# Substitutions in a minibinder against a Pseudomonas DUF1508 protein

The target was a DUF1508 domain-containing protein from Pseudomonas.

Target sequence: MKAHYEIHESKNGEMRFQLKDPKGMVILSSTVYTSRASCGKGIESCREHSPFDRFYSRSETGEHSFSLRSSNNRIIGHGGKQATANDRDAVISAVKKYAPTAQIVNYSEEGEGKCKAT

Starting binder sequence: VNFSEKELTIIIDTLDDIHGIVATAITEEELKGEIDEEYYDMLKFIAHQITKMVKAAEKMLEEVQNQ

Predicted starting complex, target first:
Amino acid sequence: MKAHYEIHESKNGEMRFQLKDPKGMVILSSTVYTSRASCGKGIESCREHSPFDRFYSRSETGEHSFSLRSSNNRIIGHGGKQATANDRDAVISAVKKYAPTAQIVNYSEEGEGKCKAT
Amino acid sequence: VNFSEKELTIIIDTLDDIHGIVATAITEEELKGEIDEEYYDMLKFIAHQITKMVKAAEKMLEEVQNQ
Repeated sequence: MKAHYEIHESKNGEMRFQLKDPKGMVILSSTVYTSRASCGKGIESCREHSPFDRFYSRSETGEHSFSLRSSNNRIIGHGGKQATANDRDAVISAVKKYAPTAQIVNYSEEGEGKCKAT
Repeated sequence: VNFSEKELTIIIDTLDDIHGIVATAITEEELKGEIDEEYYDMLKFIAHQITKMVKAAEKMLEEVQNQ
């Protein structure tokens, strides 16, 4: 399959997105958004900021992870949690490669592709 | 309630800005190796209240725009 964004909705109507690579692996998980509209703006911010290394913050505290931030220093998303810095940097490279052009996979409120509410 | 379209847009934009700050704090807490559950629950509660306010304001804005 192609790399893509998936939008997920909680029961409270709070939204978040994930970016998946062509193998379906999550390479970036977003923050929470108030609405589908703001989540879409978050995806556009991800597309805009992801190509440039200056927006990534790398963590070395036992696990090798990263966050992607916008120019106003808010977190767009995070990823990594890899055993080595090289593996974490490979995830960053994948985000840079796929985030700018990946398509959005949006499901309607009819429950397609969701967990059963309980 | 007689909010204008301009007033509702300002309210929504302001709430989304505040929510963005809270959402960043939530994510920073999630990335810690050990979550402070009371603090995390407080942040989640605040984010949820902001979401409720945004949804109400968006409904009002839609009504004003359809008049």

All structures and binding effects here were computed rather than measured, so experiments might show something different.

## 1. Leu31Glu and Glu58Lys

The variant carrying Leu31Glu and Glu58Lys was probably a much worse binder than the starting design. Leu31, on the binder's first helix, had rested against target His78, whereas glutamate hardly reached it. On the second helix, Lys58 turned a marginal contact with target Ser35 into a hydrogen bond, but binder Lys55 lost its bond to the backbone of target Gly13. Trading a nonpolar contact for a charge may have been costly, although the two substitutions could not be judged separately. Neither was kept.

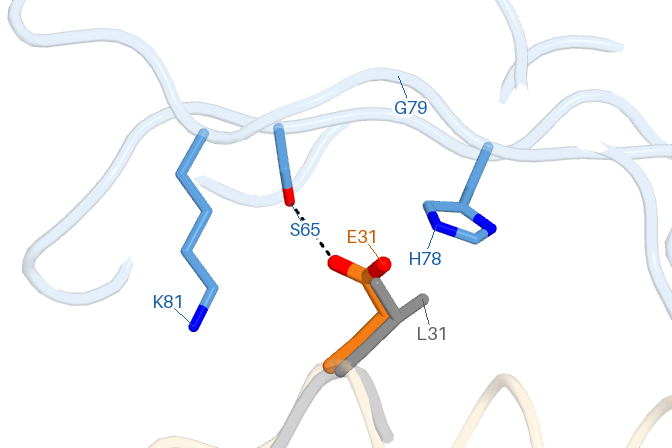
Leu31Glu near target Ser65, His78 and Lys81, with the old side chain in gray, the new one in orange and target residues in blue. Dashes in these pictures mark polar contacts in a single prediction; the text counts only contacts that most of the models share.

## 2. Lys55Arg

The interaction made by the Lys55Arg variant was predicted to be about as strong as that of the starting design. Like lysine, arginine lay against target Gly13 and hydrogen-bonded to its backbone, as might be expected of another long, positive side chain. Binder His48 lost contact with target Asn12 at no evident cost. Lys55 stayed.

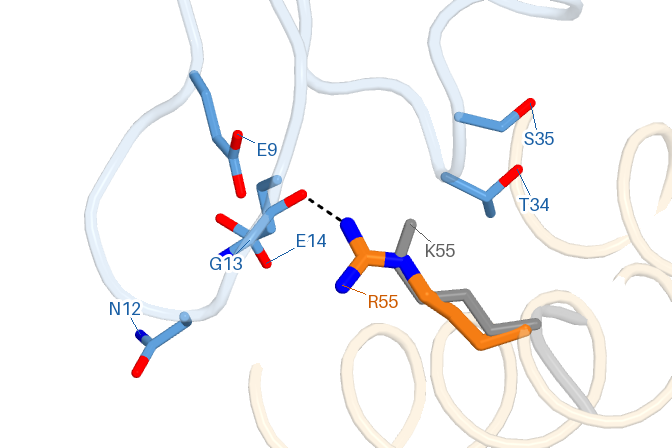
Lys55Arg with target Asn12, Gly13, Glu14 and Thr34.

## 3. Asp16Gln and His48Arg

For the Asp16Gln and His48Arg variant, the interface was modelled as binding worse than the starting one. Gln16, on the first helix, preserved the aspartate's hydrogen bond to target Thr34 and added some packing there. On the second helix, His48 had leaned on target Asn12, but Arg48 only grazed Asn12 and Glu14, and binder Lys55 came away from target Gly13 altogether. A looser hold on this edge of the site may have contributed, but neither substitution was tested alone. Both were dropped.

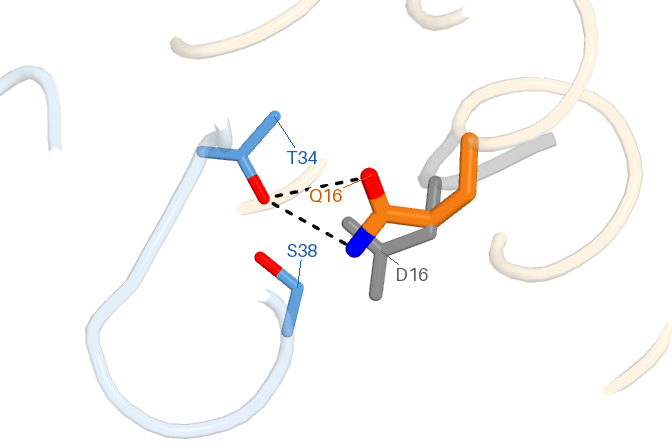
Asp16Gln beside target Thr34 and Ser38.

## 4. Thr51Phe

What Thr51Phe did, in the prediction, was boost binding over the starting design. Threonine, on the second helix, had contacted target Glu14 and Thr34, and the phenyl ring extended that coverage to Gly13. Binder Lys55 left Gly13 and hydrogen-bonded to the backbone of target Thr34, while binder His48 lost contact with target Asn12. Glycine leaves its backbone exposed, and a flat ring probably covered that surface better than a short side chain could. This variant became the best design so far.

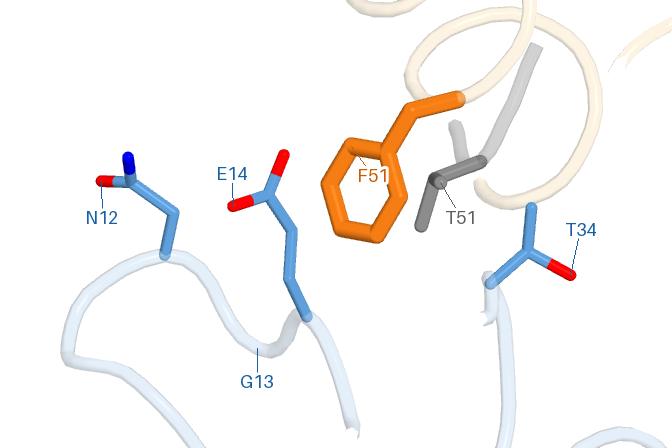
Thr51Phe among target Asn12, Gly13, Glu14 and Thr34.

## 5. Leu31Phe

Leu31Phe gave a much worse predicted binder than the best design so far. Phenylalanine retained the leucine's contact with target His78 and also reached target Lys81, so lost contacts did not account for the result. The larger, more rigid side chain may simply have fitted less comfortably. Leu31 was retained.

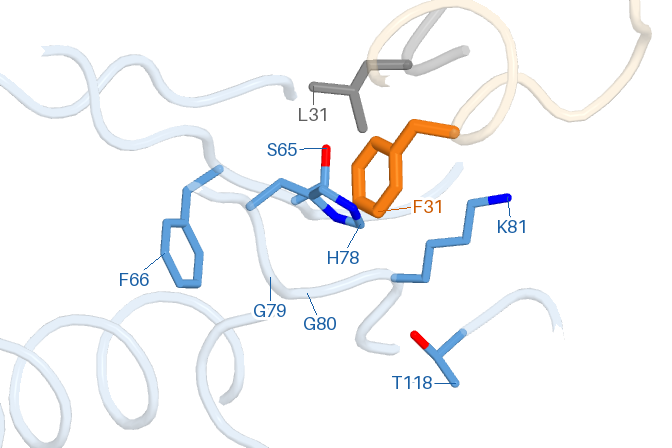
Leu31Phe with target residues including Ser65, Phe66, His78 and Lys81.

## 6. Gly20Ser

After Gly20Ser, the binder showed a gain in predicted affinity over the best design so far. The contacts offered little explanation: serine, like glycine, only brushed target Arg74, and binder Thr24 lost its packing against that arginine. Position 20 lies within the first helix, where serine is less flexible than glycine and might have steadied the backbone. Ser20 was carried forward with Phe51.

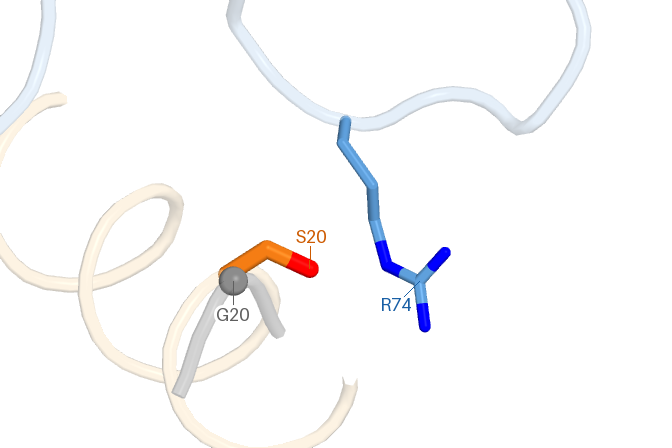
Gly20Ser next to target Arg74.

## 7. Gly33Asn

Gly33Asn was probably neutral for binding relative to the best design so far. Glycine, in the loop between the binder's helices, had made no lasting contact, while asparagine reached Thr61 in a target loop. This peripheral contact apparently added little, and Gly33 stayed.

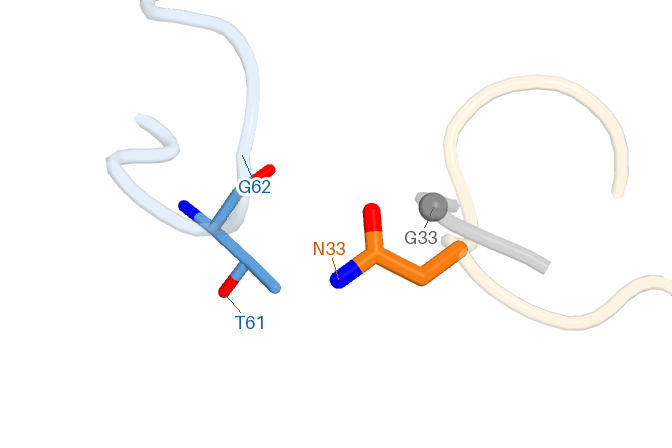
Gly33Asn near target Thr61 and Gly62.

## 8. Leu61Lys

With Leu61Lys, the modelled interaction kept the strength of the best design so far. Neither side chain engaged the target from this position late in the second helix, which probably explained why the charge was tolerated. Binder Thr24 regained its contact with target Arg74 without apparent benefit. The substitution was not adopted.

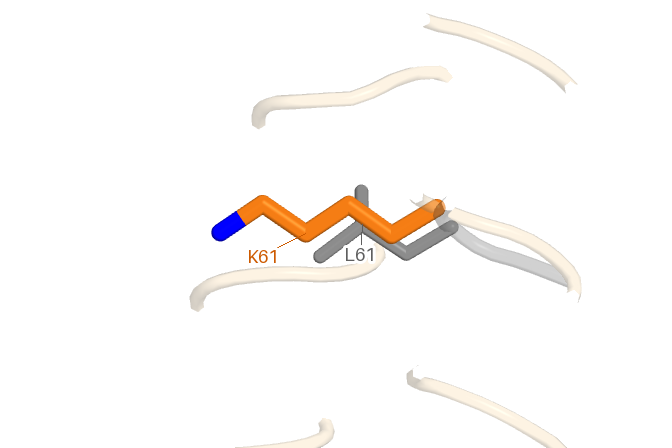
Leu61Lys, with no target residue close enough to be drawn.

## 9. Glu7Gln

For the Glu7Gln variant, the interface was predicted to bind much like that of the best design so far. Position 7, early in the first helix, made no persistent target contact as either acid or amide, so removing its charge presumably mattered little. Glu7 remained.

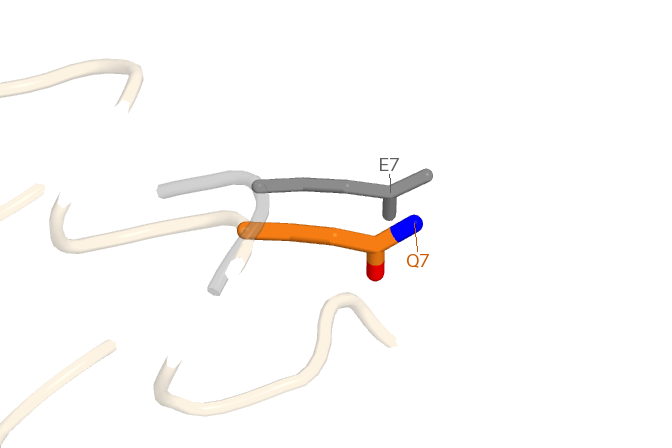
Glu7Gln, with no target residue near enough to appear.

## 10. Thr14Ile

What Thr14Ile did was leave computed binding about where the best design so far had it. Both residues stayed clear of the target from this first-helix position, so the added hydrophobic surface seemingly had no partner to bury it. Thr14 was kept.

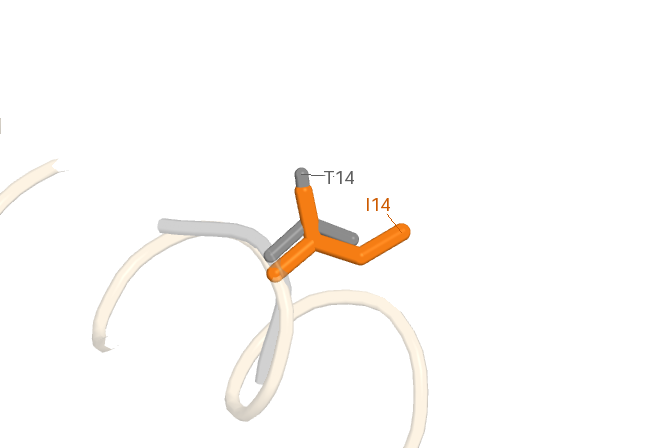
Thr14Ile, with no target residue within drawing range.

## 11. Leu31Phe with Ser20 present

Leu31Phe, now in the background containing Ser20, gave a worse predicted binder than the best design so far. The penalty was clear, though smaller than in variant 5. The ring met target His78, as leucine had, but this time did not settle against Lys81. Again the contacts did not explain the loss, but the two results together suggested that this spot suited leucine's size and shape better than an aromatic ring. Leu31 stayed.

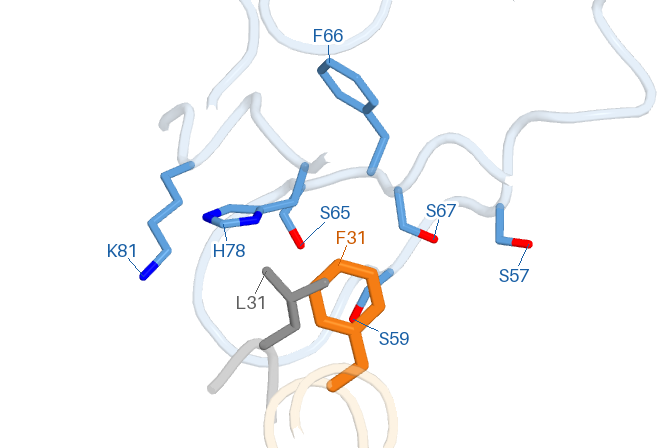
Leu31Phe with target residues including Ser59, Ser65, Ser67, His78 and Lys81.

## 12. Phe51Trp

After Phe51Trp, the expected affinity was on a par with that of the best design so far. Tryptophan covered target Gly13, Glu14 and Thr34, just as phenylalanine had, and added a hydrogen bond to the Thr34 backbone. Binder Thr24 also touched target Arg74 again. Aromatic coverage seemed to be what counted here, and the new bond may only have repaid the cost of taking the indole NH out of water. Phe51 was retained.

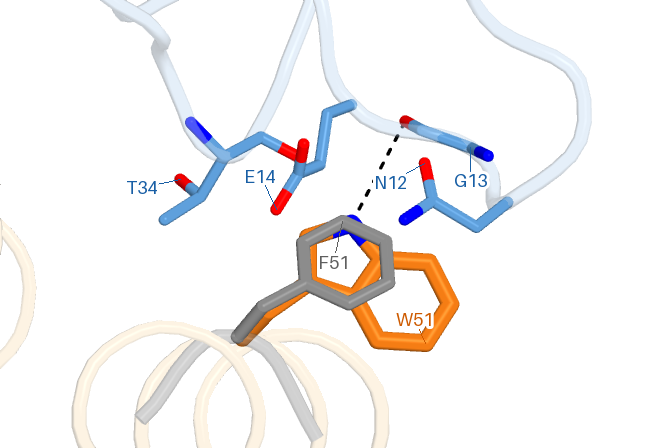
Phe51Trp among target Asn12, Gly13, Glu14 and Thr34.

## 13. Ala23Leu

The Ala23Leu variant was probably a worse binder than the best design so far. Alanine, on the first helix, had only skimmed target Thr31 and Val32, and leucine made fuller contact with Val32. Binder Glu28 also nestled against target Arg69, but binder His19 lost target Tyr33 and binder Leu31 lost target His78. Losses on both sides of the substitution suggested that its bulk had shifted the helix. Ala23 was kept.

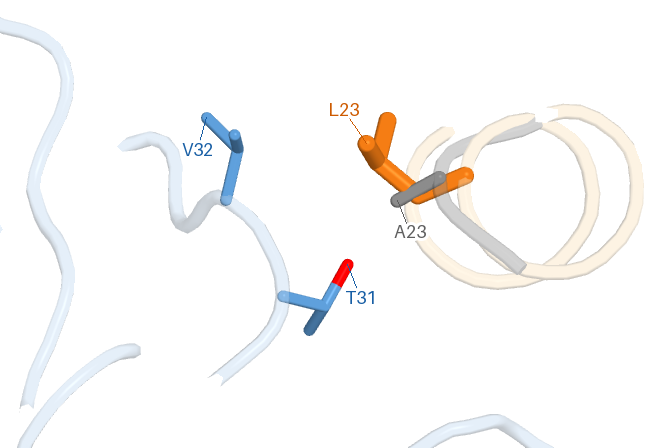
Ala23Leu facing target Thr31 and Val32.

## 14. Thr24Trp

The interaction made by the Thr24Trp variant was predicted to be far weaker than that of the best design so far. Threonine, on the first helix, had both rested on target Ile75 and hydrogen-bonded to its backbone. Tryptophan spread across target Ser67, Ile75 and His78 but gave up that bond. Although binder Leu31 reached target Lys81, the salt bridge from binder Glu28 to target Arg69 broke, and binder His19 and Thr27 lost target Tyr33 and Ile75, respectively. The indole was probably too large for a place suited to a small hydroxyl side chain, and Thr24 stayed.

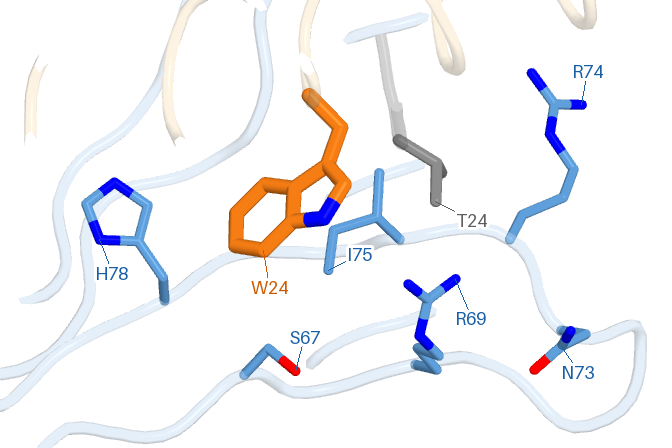
Thr24Trp with target residues including Ser67, Arg69, Ile75 and His78.

## 15. Val54Met

For the Val54Met variant, the modelled interface bound far worse than that of the best design so far. Both side chains sat against target Thr34 from the second helix. Binder Thr24 picked up target Arg74, while binder His19 again lost target Tyr33. These modest changes did not fully explain so large a drop, though the longer, more flexible methionine may have disturbed the fit around Thr34. Val54 remained.

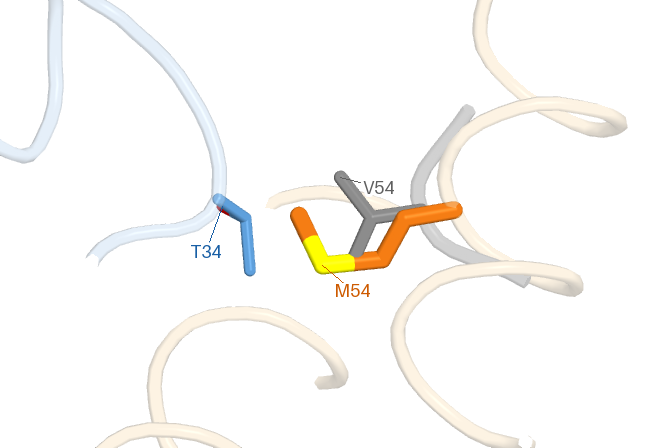
Val54Met beside target Thr34.

## 16. Thr27Val and Glu30Phe

What Thr27Val and Glu30Phe did together was raise predicted binding above that of the best design so far. Both lie toward the end of the first helix. Valine preserved the threonine's contacts with target Ile75 and His78, with a methyl in place of the hydroxyl. Glu30 had scarcely reached target Lys81, whereas Phe30 lay against His78. A more nonpolar surface around this histidine plausibly helped, although neither substitution could be credited alone. Both were kept.

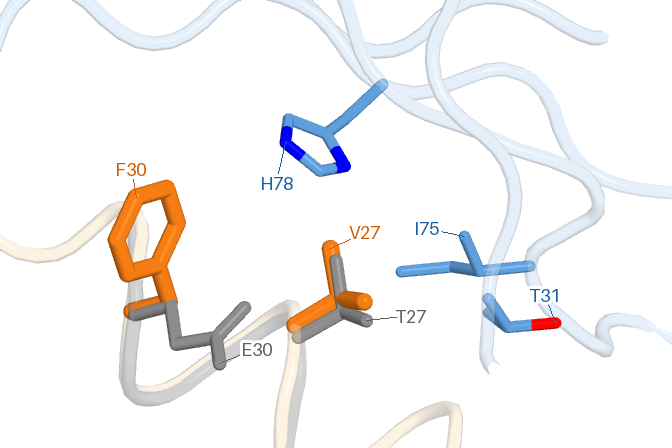
Thr27Val and Glu30Phe with target Thr31, Ile75 and His78.

## The final design

The best design overall was variant 16, which carried Gly20Ser, Thr27Val, Glu30Phe and Thr51Phe. It was predicted to bind far better than the starting design, with a confidently modelled interface.

Final binder sequence: VNFSEKELTIIIDTLDDIHSIVATAIVEEFLKGEIDEEYYDMLKFIAHQIFKMVKAAEKMLEEVQNQ

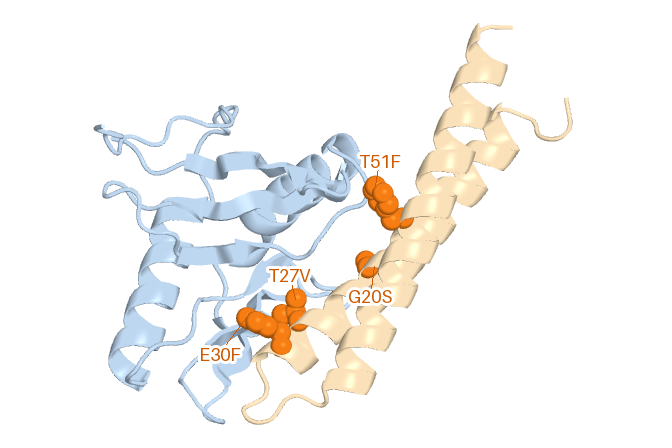
The final complex, with the target in pale blue, the binder in pale orange and side chains that differ from the start as orange spheres.

## What the predictions favored for this target

Around target Ile75 and His78, the predictions favored a nonpolar patch formed by binder Val27, Phe30 and Leu31, with leucine preferred to phenylalanine at position 31. Over target Gly13, Glu14 and Thr34, they favored an aromatic ring at binder position 51, either phenylalanine or tryptophan, and a compact valine at position 54.

Polar contacts completed the final model. Binder Asp17 and Glu28 formed salt bridges with target Arg74 and Arg69, respectively, and binder Ser20 now hydrogen-bonded to Arg74. Binder Thr24 bonded to the backbone of target Ile75, while binder Asp16 and Lys55 bonded to target Thr34. Asp17 and Glu28 were never varied, so their importance was inferred from the structure alone.

The main thing to avoid was extra bulk at binder positions 23, 24, 31 and 54, which lowered predicted binding even when it added contacts. The substitutions at 23, 24 and 54 each also separated binder His19 from target Tyr33, suggesting that this contact was worth preserving. Those tried at binder positions 7, 14, 33 and 61, outside the core of the interface, made little predicted difference.